Reshaping a nanobody against a DUF951 protein

The target is a DUF951 domain-containing protein from Acholeplasmatales: MTKTIANYNLGDILEFKKLHPCGGKQWKVIRTGVDYKLECTTCKRVIIIPRIELAKKIKKIILQTEIPQ

The starting nanobody, numbered sequentially along its chain: QVQLVESGGGLVQAGGSLRLSCAASGRTSSLYQMGWFRQAPGKEREFVAAIYLRSGDTYYADSVKGRFTISRDNAKNTVYLQMNSLKPEDTAVYYCAAASYIALDPSESGDYEYWGQGTQVTVSS

In silico complex, binder last:
Amino acid sequence: MTKTIANYNLGDILEFKKLHPCGGKQWKVIRTGVDYKLECTTCKRVIIIPRIELAKKIKKIILQTEIPQ
Amino acid sequence: QVQLVESGGGLVQAGGSLRLSCAASGRTSSLYQMGWFRQAPGKEREFVAAIYLRSGDTYYADSVKGRFTISRDNAKNTVYLQMNSLKPEDTAVYYCAAASYIALDPSESGDYEYWGQGTQVTVSS
Repeated sequence: MTKTIANYNLGDILEFKKLHPCGGKQWKVIRTGVDYKLECTTCKRVIIIPRIELAKKIKKIILQTEIPQ
Repeated sequence: QVQLVESGGGLVQAGGSLRLSCAASGRTSSLYQMGWFRQAPGKEREFVAAIYLRSGDTYYADSVKGRFTISRDNAKNTVYLQMNSLKPEDTAVYYCAAASYIALDPSESGDYEYWGQGTQVTVSS
């Protein structure tokens, strides 16, 4: 059983189940809140997604920061 | 997991109107954004219009503002492009596109995950 992490922090690197059309699959959290802003680490384009929908897309967390944001 | 099917294209005289439809099927509850792009022979694909499916906010390329209207029918999982005052330079293959997130720049084709096959619009002078 794999539990989904409920909170994601600024600077986290998240791997999605599905590739971004640019071919990248890793996203940097650049804003937290009810909606998250994520920057594709490959092409640097930004998407906005609600927290609950974000949890459905994540395959795994690649890098998790522990600093307060 | 999402399929998009365009319809409504055809041949029309300059000054005329057409309404394009894009029906989405599959995991449509995950969609947050849909848009229309077009490509004329020998040109790069260009943005036409986009709509955020939750808020209903719309965005248009300058070249179509005031002439084209994008709209949605969430019950049918369908978006429309009403094209009025058509010009020969509107001649292109029109593509429907969708994403399961909100792209910060709705005009950036590289952020749309799903694409239809396209429908031809030809505007005769």

All structures and binding outcomes here are computational predictions, and none has been measured.

Can you tell me whether the nanobody swap G110D improves or worsens predicted binding?

Result: It worsens it greatly. G110, in the CDR3 loop, hydrogen bonds through its backbone to the target's R45. An acid beside an arginine sounds attractive, but the variant has no reliable docked structure. Aspartate may disturb a backbone shape that glycine adopts easily. The starting design remains the parent, the best so far and the base for the next step.

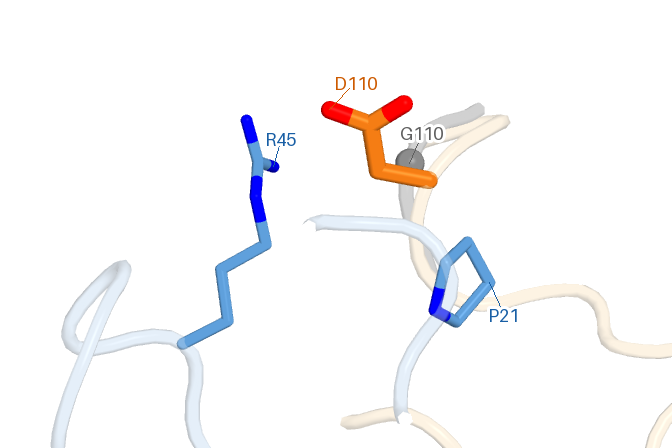
G110D near the target's P21 and R45, with the old side chain gray, the new one orange and target residues blue. Only one of the repeated predictions is pictured each time, with dashes for its possible hydrogen bonds; the text follows the consensus of the predictions, so the two can differ.

Is the Y32R variant predicted to be a stronger or weaker binder than the parent?

Result: Much weaker. In CDR1, Y32 rests against the target's P50 and E53. Arginine could in principle pair with that glutamate, yet no convincing complex emerges. A flexible, charged chain is probably a poor substitute for a flat ring against proline.

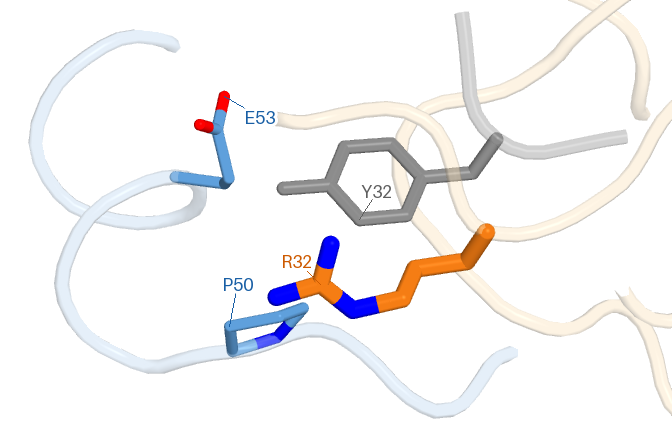
Y32R with the target's P50 and E53.

Going by the predictions, would I regret ordering S100G, L104M and E113L together?

Result: Probably; modelled binding gets far worse. In the parent's CDR3, S100 hydrogen bonds to the target's K57, L104 lies against its V46 with a backbone hydrogen bond, and E113 leans on its P21. Glycine removes the serine hydroxyl and leucine removes a charge, but with the variant's placement uncertain, no single swap can be blamed.

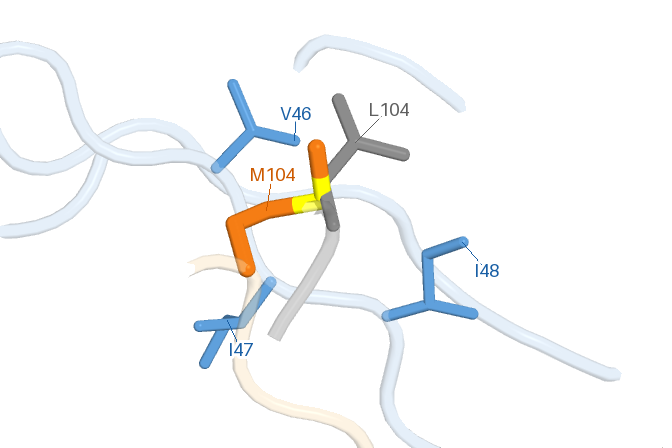
L104M with the target's V46, I47 and I48.

How would Y32F, L104I and D111T change the binder's modelled engagement with the target?

Result: They weaken it sharply, leaving no trustworthy pose. The first two look conservative. D111, however, hydrogen bonds to the target's H20 and forms a salt bridge with its R45, which neutral threonine cannot do. That is a plausible cause, although this step does not isolate it.

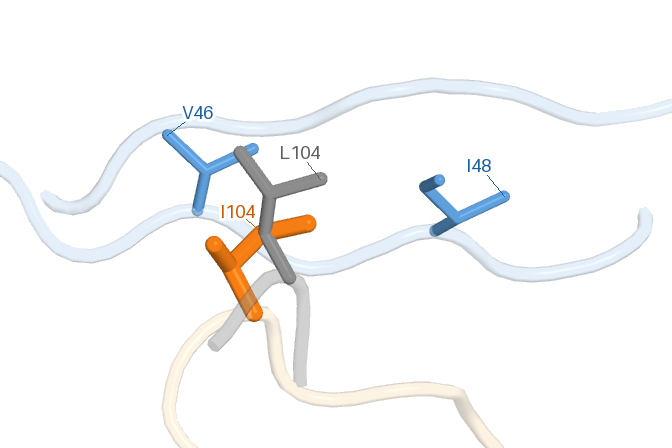
L104I with the target's V46 and I48.

True or false: Y101F is predicted to strengthen binding.

Result: False; predicted binding gets far weaker. The binder's Y101 packs against the target's I47, a job phenylalanine should manage. Yet removing just the hydroxyl leaves the model unsure how the proteins meet. The parent's contacts do not explain this.

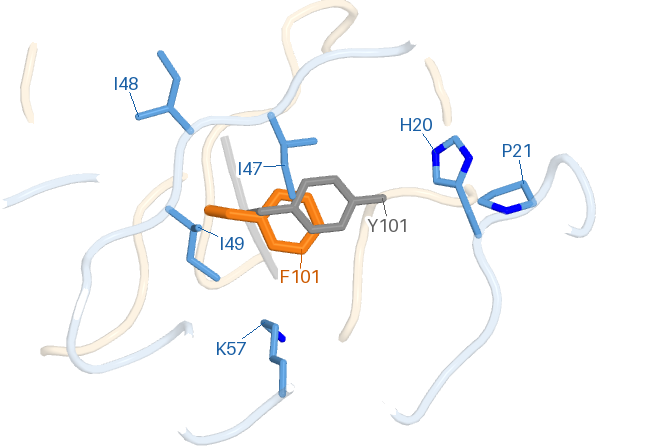
Y101F amid the target's H20, P21, I47, I48, I49 and K57.

Do M34S, D105E and E113L improve or worsen predicted binding?

Result: They worsen it badly, and the complex is no longer well defined. Neither M34 in CDR1 nor D105 in CDR3 touches the target consistently, while E113 meets the target's P21. Position 34 usually points into a nanobody's core, so serine there might loosen the fold, but the lost charge at 113 is also a suspect.

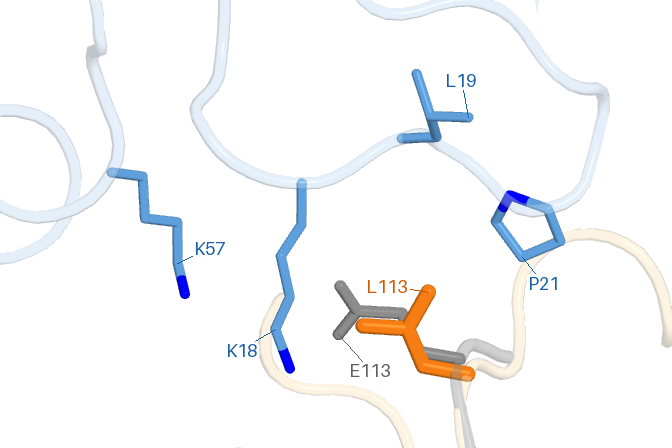
E113L with the target's K18, L19, P21 and K57.

Is the variant carrying Y32A, Y112F and Y114F expected to bind more strongly or more weakly than the parent?

Result: Far more weakly, with no dependable binding mode. Alanine removes the ring that covers the target's P50 and E53. In CDR3, Y112 only grazes the target's P21, but Y114 hydrogen bonds to its K18, and phenylalanine has no hydroxyl to offer. These losses may add up.

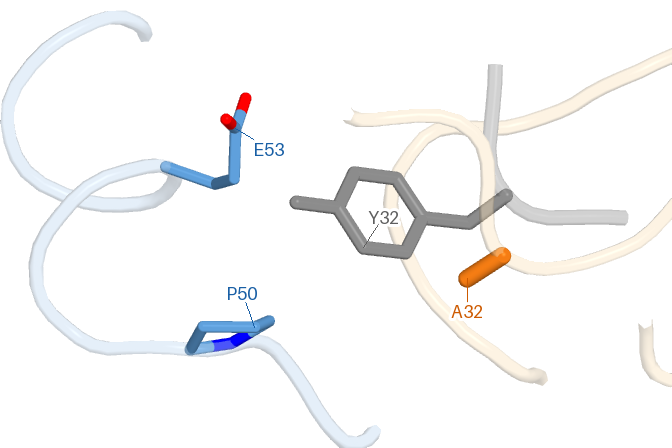
Y32A with the target's P50 and E53.

Would the predictions make me regret ordering L104D, D105V and G110V?

Result: No, predicted binding improves. D104 keeps leucine's packing and backbone hydrogen bond with the target's V46, so this strand contact does not require a hydrophobic side chain. V105 brushes the target's R45, where D105 had no lasting contact. V110 trades glycine's backbone bond to R45 for packing against the target's H20, P21, C22 and R45. We cannot yet divide the credit, and all three swaps enter the new parent.

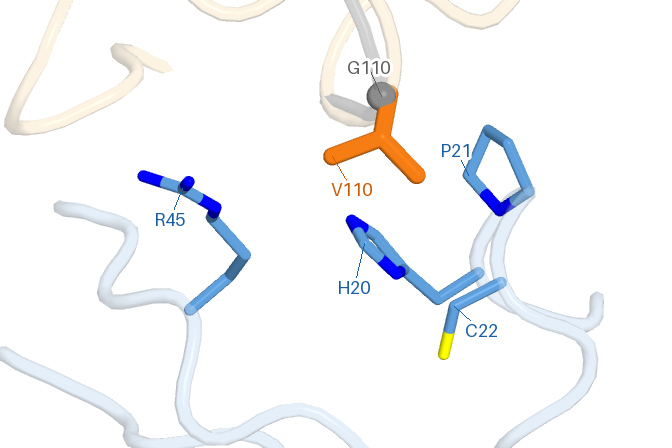
G110V with the target's H20, P21, C22 and R45.

What would Y32E, V110I and Y112R do to modelled engagement?

Result: They weaken it greatly, and no credible complex forms. Glutamate replaces the binder's ring at 32 with a negative charge beside the target's E53. Isoleucine adds bulk where V110 already meets the target's H20 to C22 loop, and R112 puts a positive charge near a basic surface. Each could contribute.

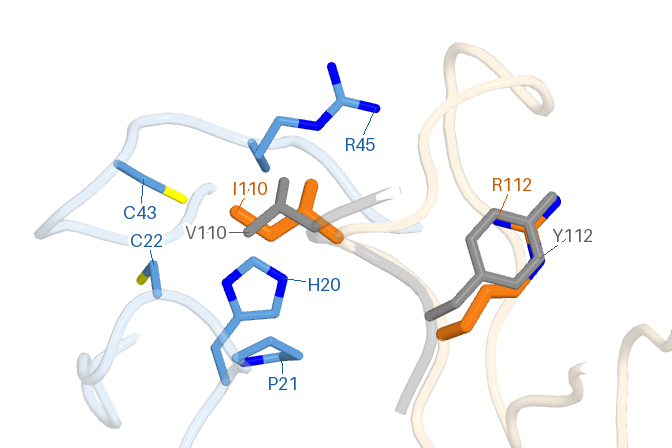
V110I and Y112R with the target's H20, P21, C22, C43 and R45.

True or false: S100Q, Y101A and I102M together strengthen predicted binding.

Result: False; it becomes far weaker. This stretch of CDR3 bonds to the target's K57 through S100, covers its I47 with Y101, and holds its I48 through I102, by both packing and a backbone hydrogen bond. The variant cannot be placed with confidence. Losing the ring is a likely factor, though all three contacts are disturbed at once.

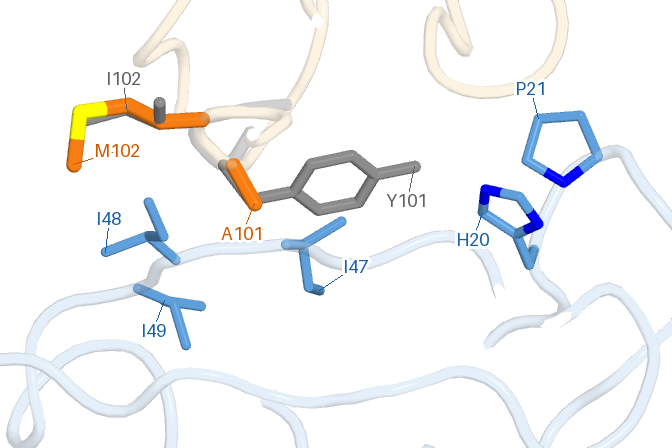
Y101A and I102M with the target's H20, P21, I47, I48 and I49.

Can you tell whether S100V alone improves or worsens modelled binding?

Result: It worsens it severely, leaving the docking unresolved. The binder's S100 hydrogen bonds to the target's K57, and valine has only carbon and hydrogen in its side chain. The inference is that this lysine needs a partner that accepts a hydrogen bond well.

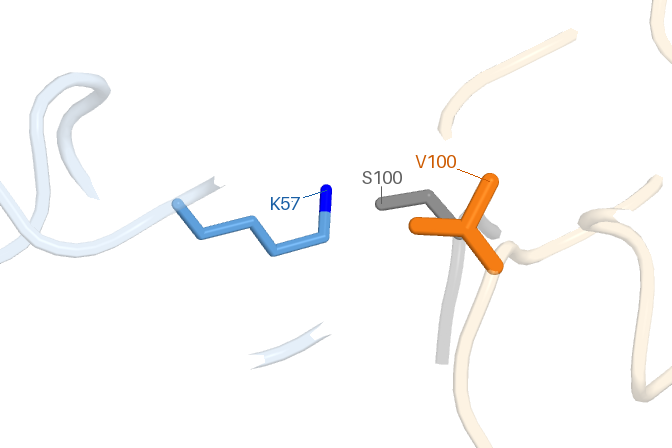
S100V with the target's K57.

Does combining I102F, D104V and V110Y give a stronger or weaker predicted binder than the parent?

Result: A much weaker one, without a settled pose. Large rings replace the compact binder residues that fit against the target's I48 and its H20 to C22 loop, while the acid beside its V46 disappears. Crowding is a reasonable guess, but the effects cannot be separated.

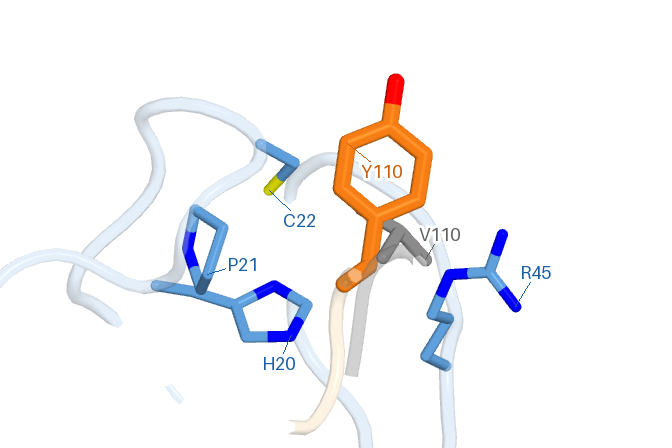
V110Y with the target's H20, P21, C22 and R45.

On the current parent, is Y101F something I would regret ordering?

Result: Probably; computed binding again falls steeply. Y101 still lies on the target's I47, and phenylalanine again yields no reliable arrangement. Seeing this in two backgrounds suggests the hydroxyl matters, even though the contacts do not show why.

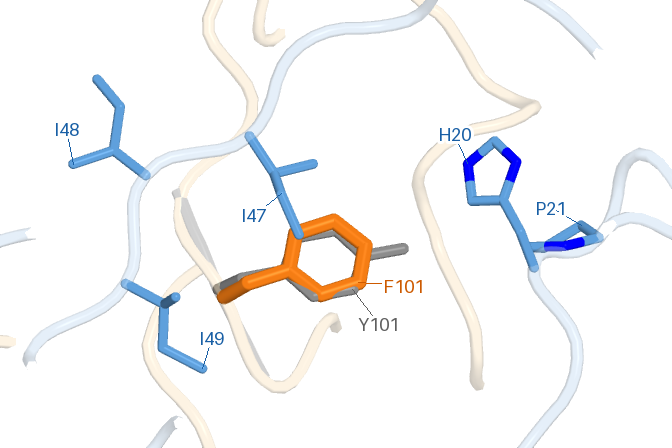
Y101F with the target's H20, P21, I47, I48 and I49.

How would D111E alter predicted engagement with the target?

Result: It weakens it drastically, and the binder's position becomes uncertain. In this parent, D111 hydrogen bonds to the target's H20 and packs against its R45. Glutamate keeps the charge but reaches one carbon farther, which suggests that the site needs the acid at a particular distance from the backbone.

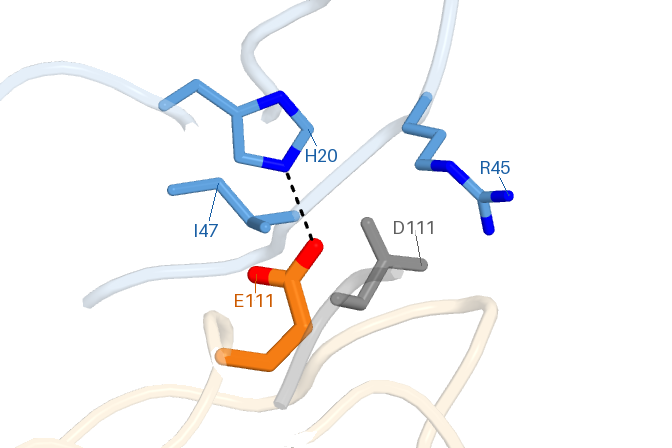
D111E with the target's H20, R45 and I47.

True or false: D104L, restoring the original leucine, strengthens modelled binding.

Result: False; modelled binding gets weaker. Leucine keeps the same packing and backbone bond with the target's V46. The binder even gains a hydrogen bond from Y32 to the target's E53 and a contact from E113 to its K18, so the contacts do not account for the decline. Aspartate may suit the nearby positive charge of the target's K37. This reversal does show that D104 helps the parent.

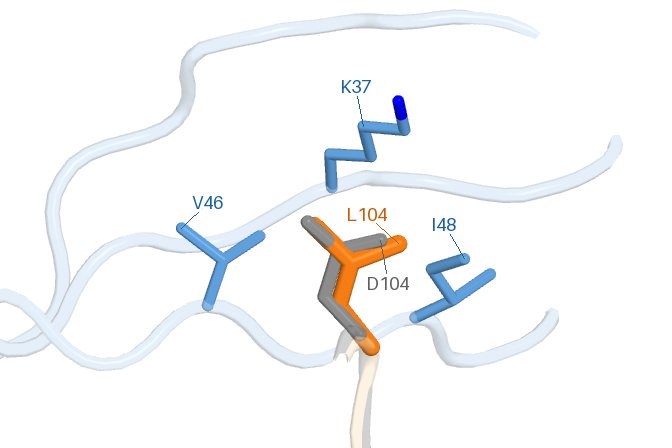
D104L with the target's K37, V46 and I48.

Can you tell me whether Y52R, S100E and A103P improve or worsen predicted binding?

Result: They improve it. E100 turns serine's hydrogen bond with the target's K57 into a salt bridge. In CDR2, R52 lightly touches the target's I48, where tyrosine made no regular contact. P103 skims the target's V46 as alanine did, and may stiffen CDR3. Elsewhere, the binder's D104 gains a salt bridge with the target's K37, and Y32 a hydrogen bond to its E53. The charge pairs are an appealing explanation, but no swap is tested alone. All three are carried forward.

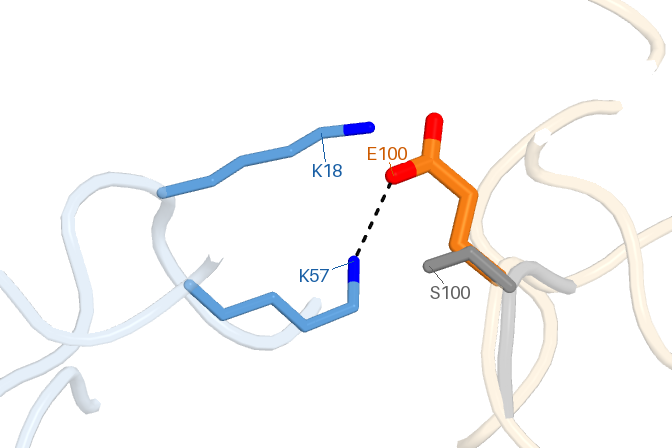
S100E with the target's K18 and K57.

Is the V110G variant, with glycine back in place, a stronger or weaker predicted binder than the parent?

Result: Stronger, and it becomes the parent. The binder gives up valine's packing on the target's H20, P21, C22 and R45, and recovers the backbone hydrogen bond to R45. Valine is tolerated here, but glycine probably lets the loop settle more comfortably. More packing need not mean a better design, and valine may have been a passenger in the earlier gain.

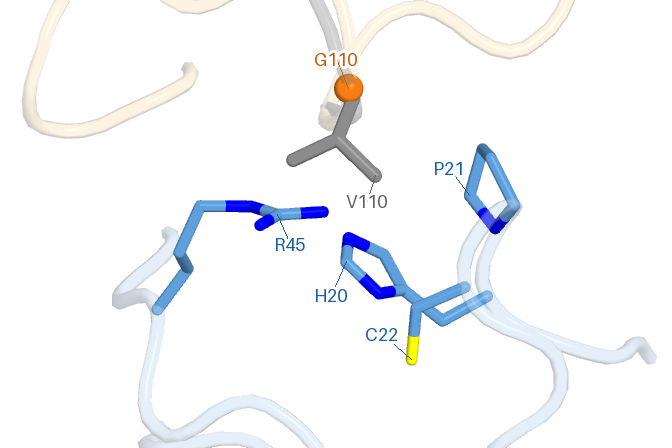
V110G with the target's H20, P21, C22 and R45.

Judging by the model, would I regret ordering I102P, D111E and Y112S?

Result: Probably; predicted binding is far worse, with no clear pose. Proline lacks the backbone NH that may serve I102's bond to the target's I48. D111E, already damaging alone, alters the residue that engages the target's H20 and salt bridges to its R45. Y112 makes only a glancing contact with the target's P21, so the first two are likelier causes.

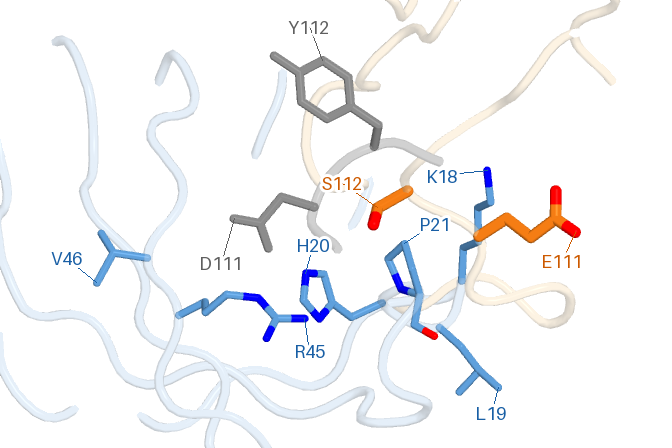
D111E and Y112S, overlaid on the parent's pose, with the target's K18, L19, H20, P21, R45 and V46.

How would P103I, D104V and E113L change modelled engagement?

Result: They weaken it greatly. I103 loses proline's light contact with the target's V46. V104 packs on the target's V46, I47 and I48, but forfeits the backbone bond to V46 and the salt bridge to K37. L113 still meets the target's P21 but loses glutamate's salt bridge to its K18. Extra hydrophobic contact apparently cannot repay these polar losses.

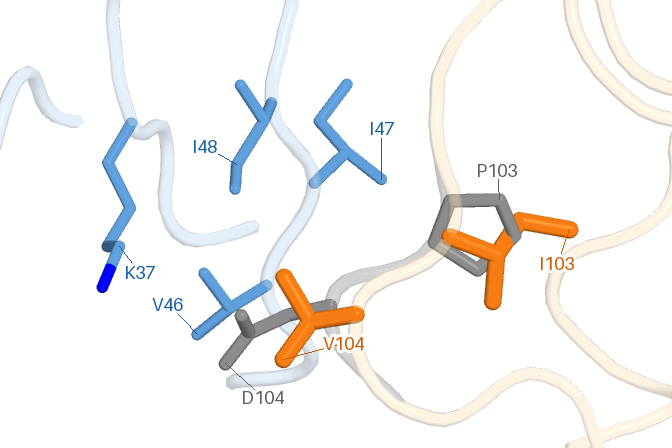
D104V and P103I with the target's K37, V46, I47 and I48.

The best design overall is therefore the parent left by V110G. It carries Y52R, S100E, A103P, L104D and D105V, and is predicted to bind far better than the start, with a confidently modelled interface.

Its sequence is: QVQLVESGGGLVQAGGSLRLSCAASGRTSSLYQMGWFRQAPGKEREFVAAIRLRSGDTYYADSVKGRFTISRDNAKNTVYLQMNSLKPEDTAVYYCAAAEYIPDVPSESGDYEYWGQGTQVTVSS

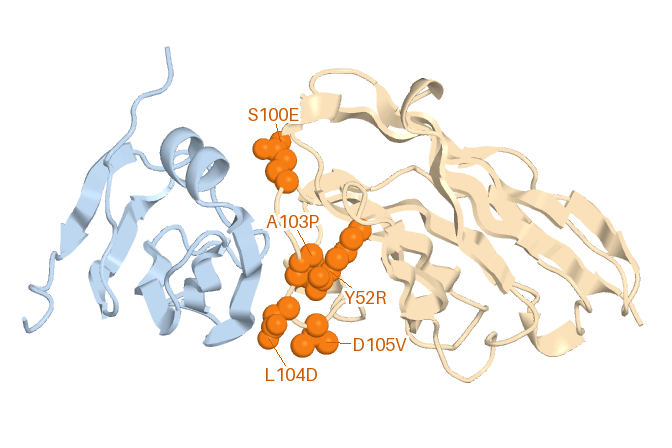
The final complex, with the target pale blue, the binder pale orange and side chains that differ from the start as orange spheres.

What does this target want from a binder? The predictions favor a CDR3 that runs along the target's V46 to I49 strand, with backbone hydrogen bonds from positions 102 and 104, and with Y101 and I102 covering the strand's isoleucines. Around this core they favor acids facing basic target residues: E100 at K57, D104 at K37, D111 at R45 and H20, and E113 at K18. Glycine is preferred at binder position 110, bonding to the target's R45 while E108 packs on it. The binder's Y32 lies on the target's P50 and E53, and Y114 bonds to its K18.

The predictions argue against trading those acids for hydrophobic residues, putting valine at 100, arginine at 32 or aspartate at 110, and, less certainly, adding bulky rings at 102 or 110. They also warn that small swaps can be costly, favoring tyrosine over phenylalanine at 101 and aspartate over glutamate at 111.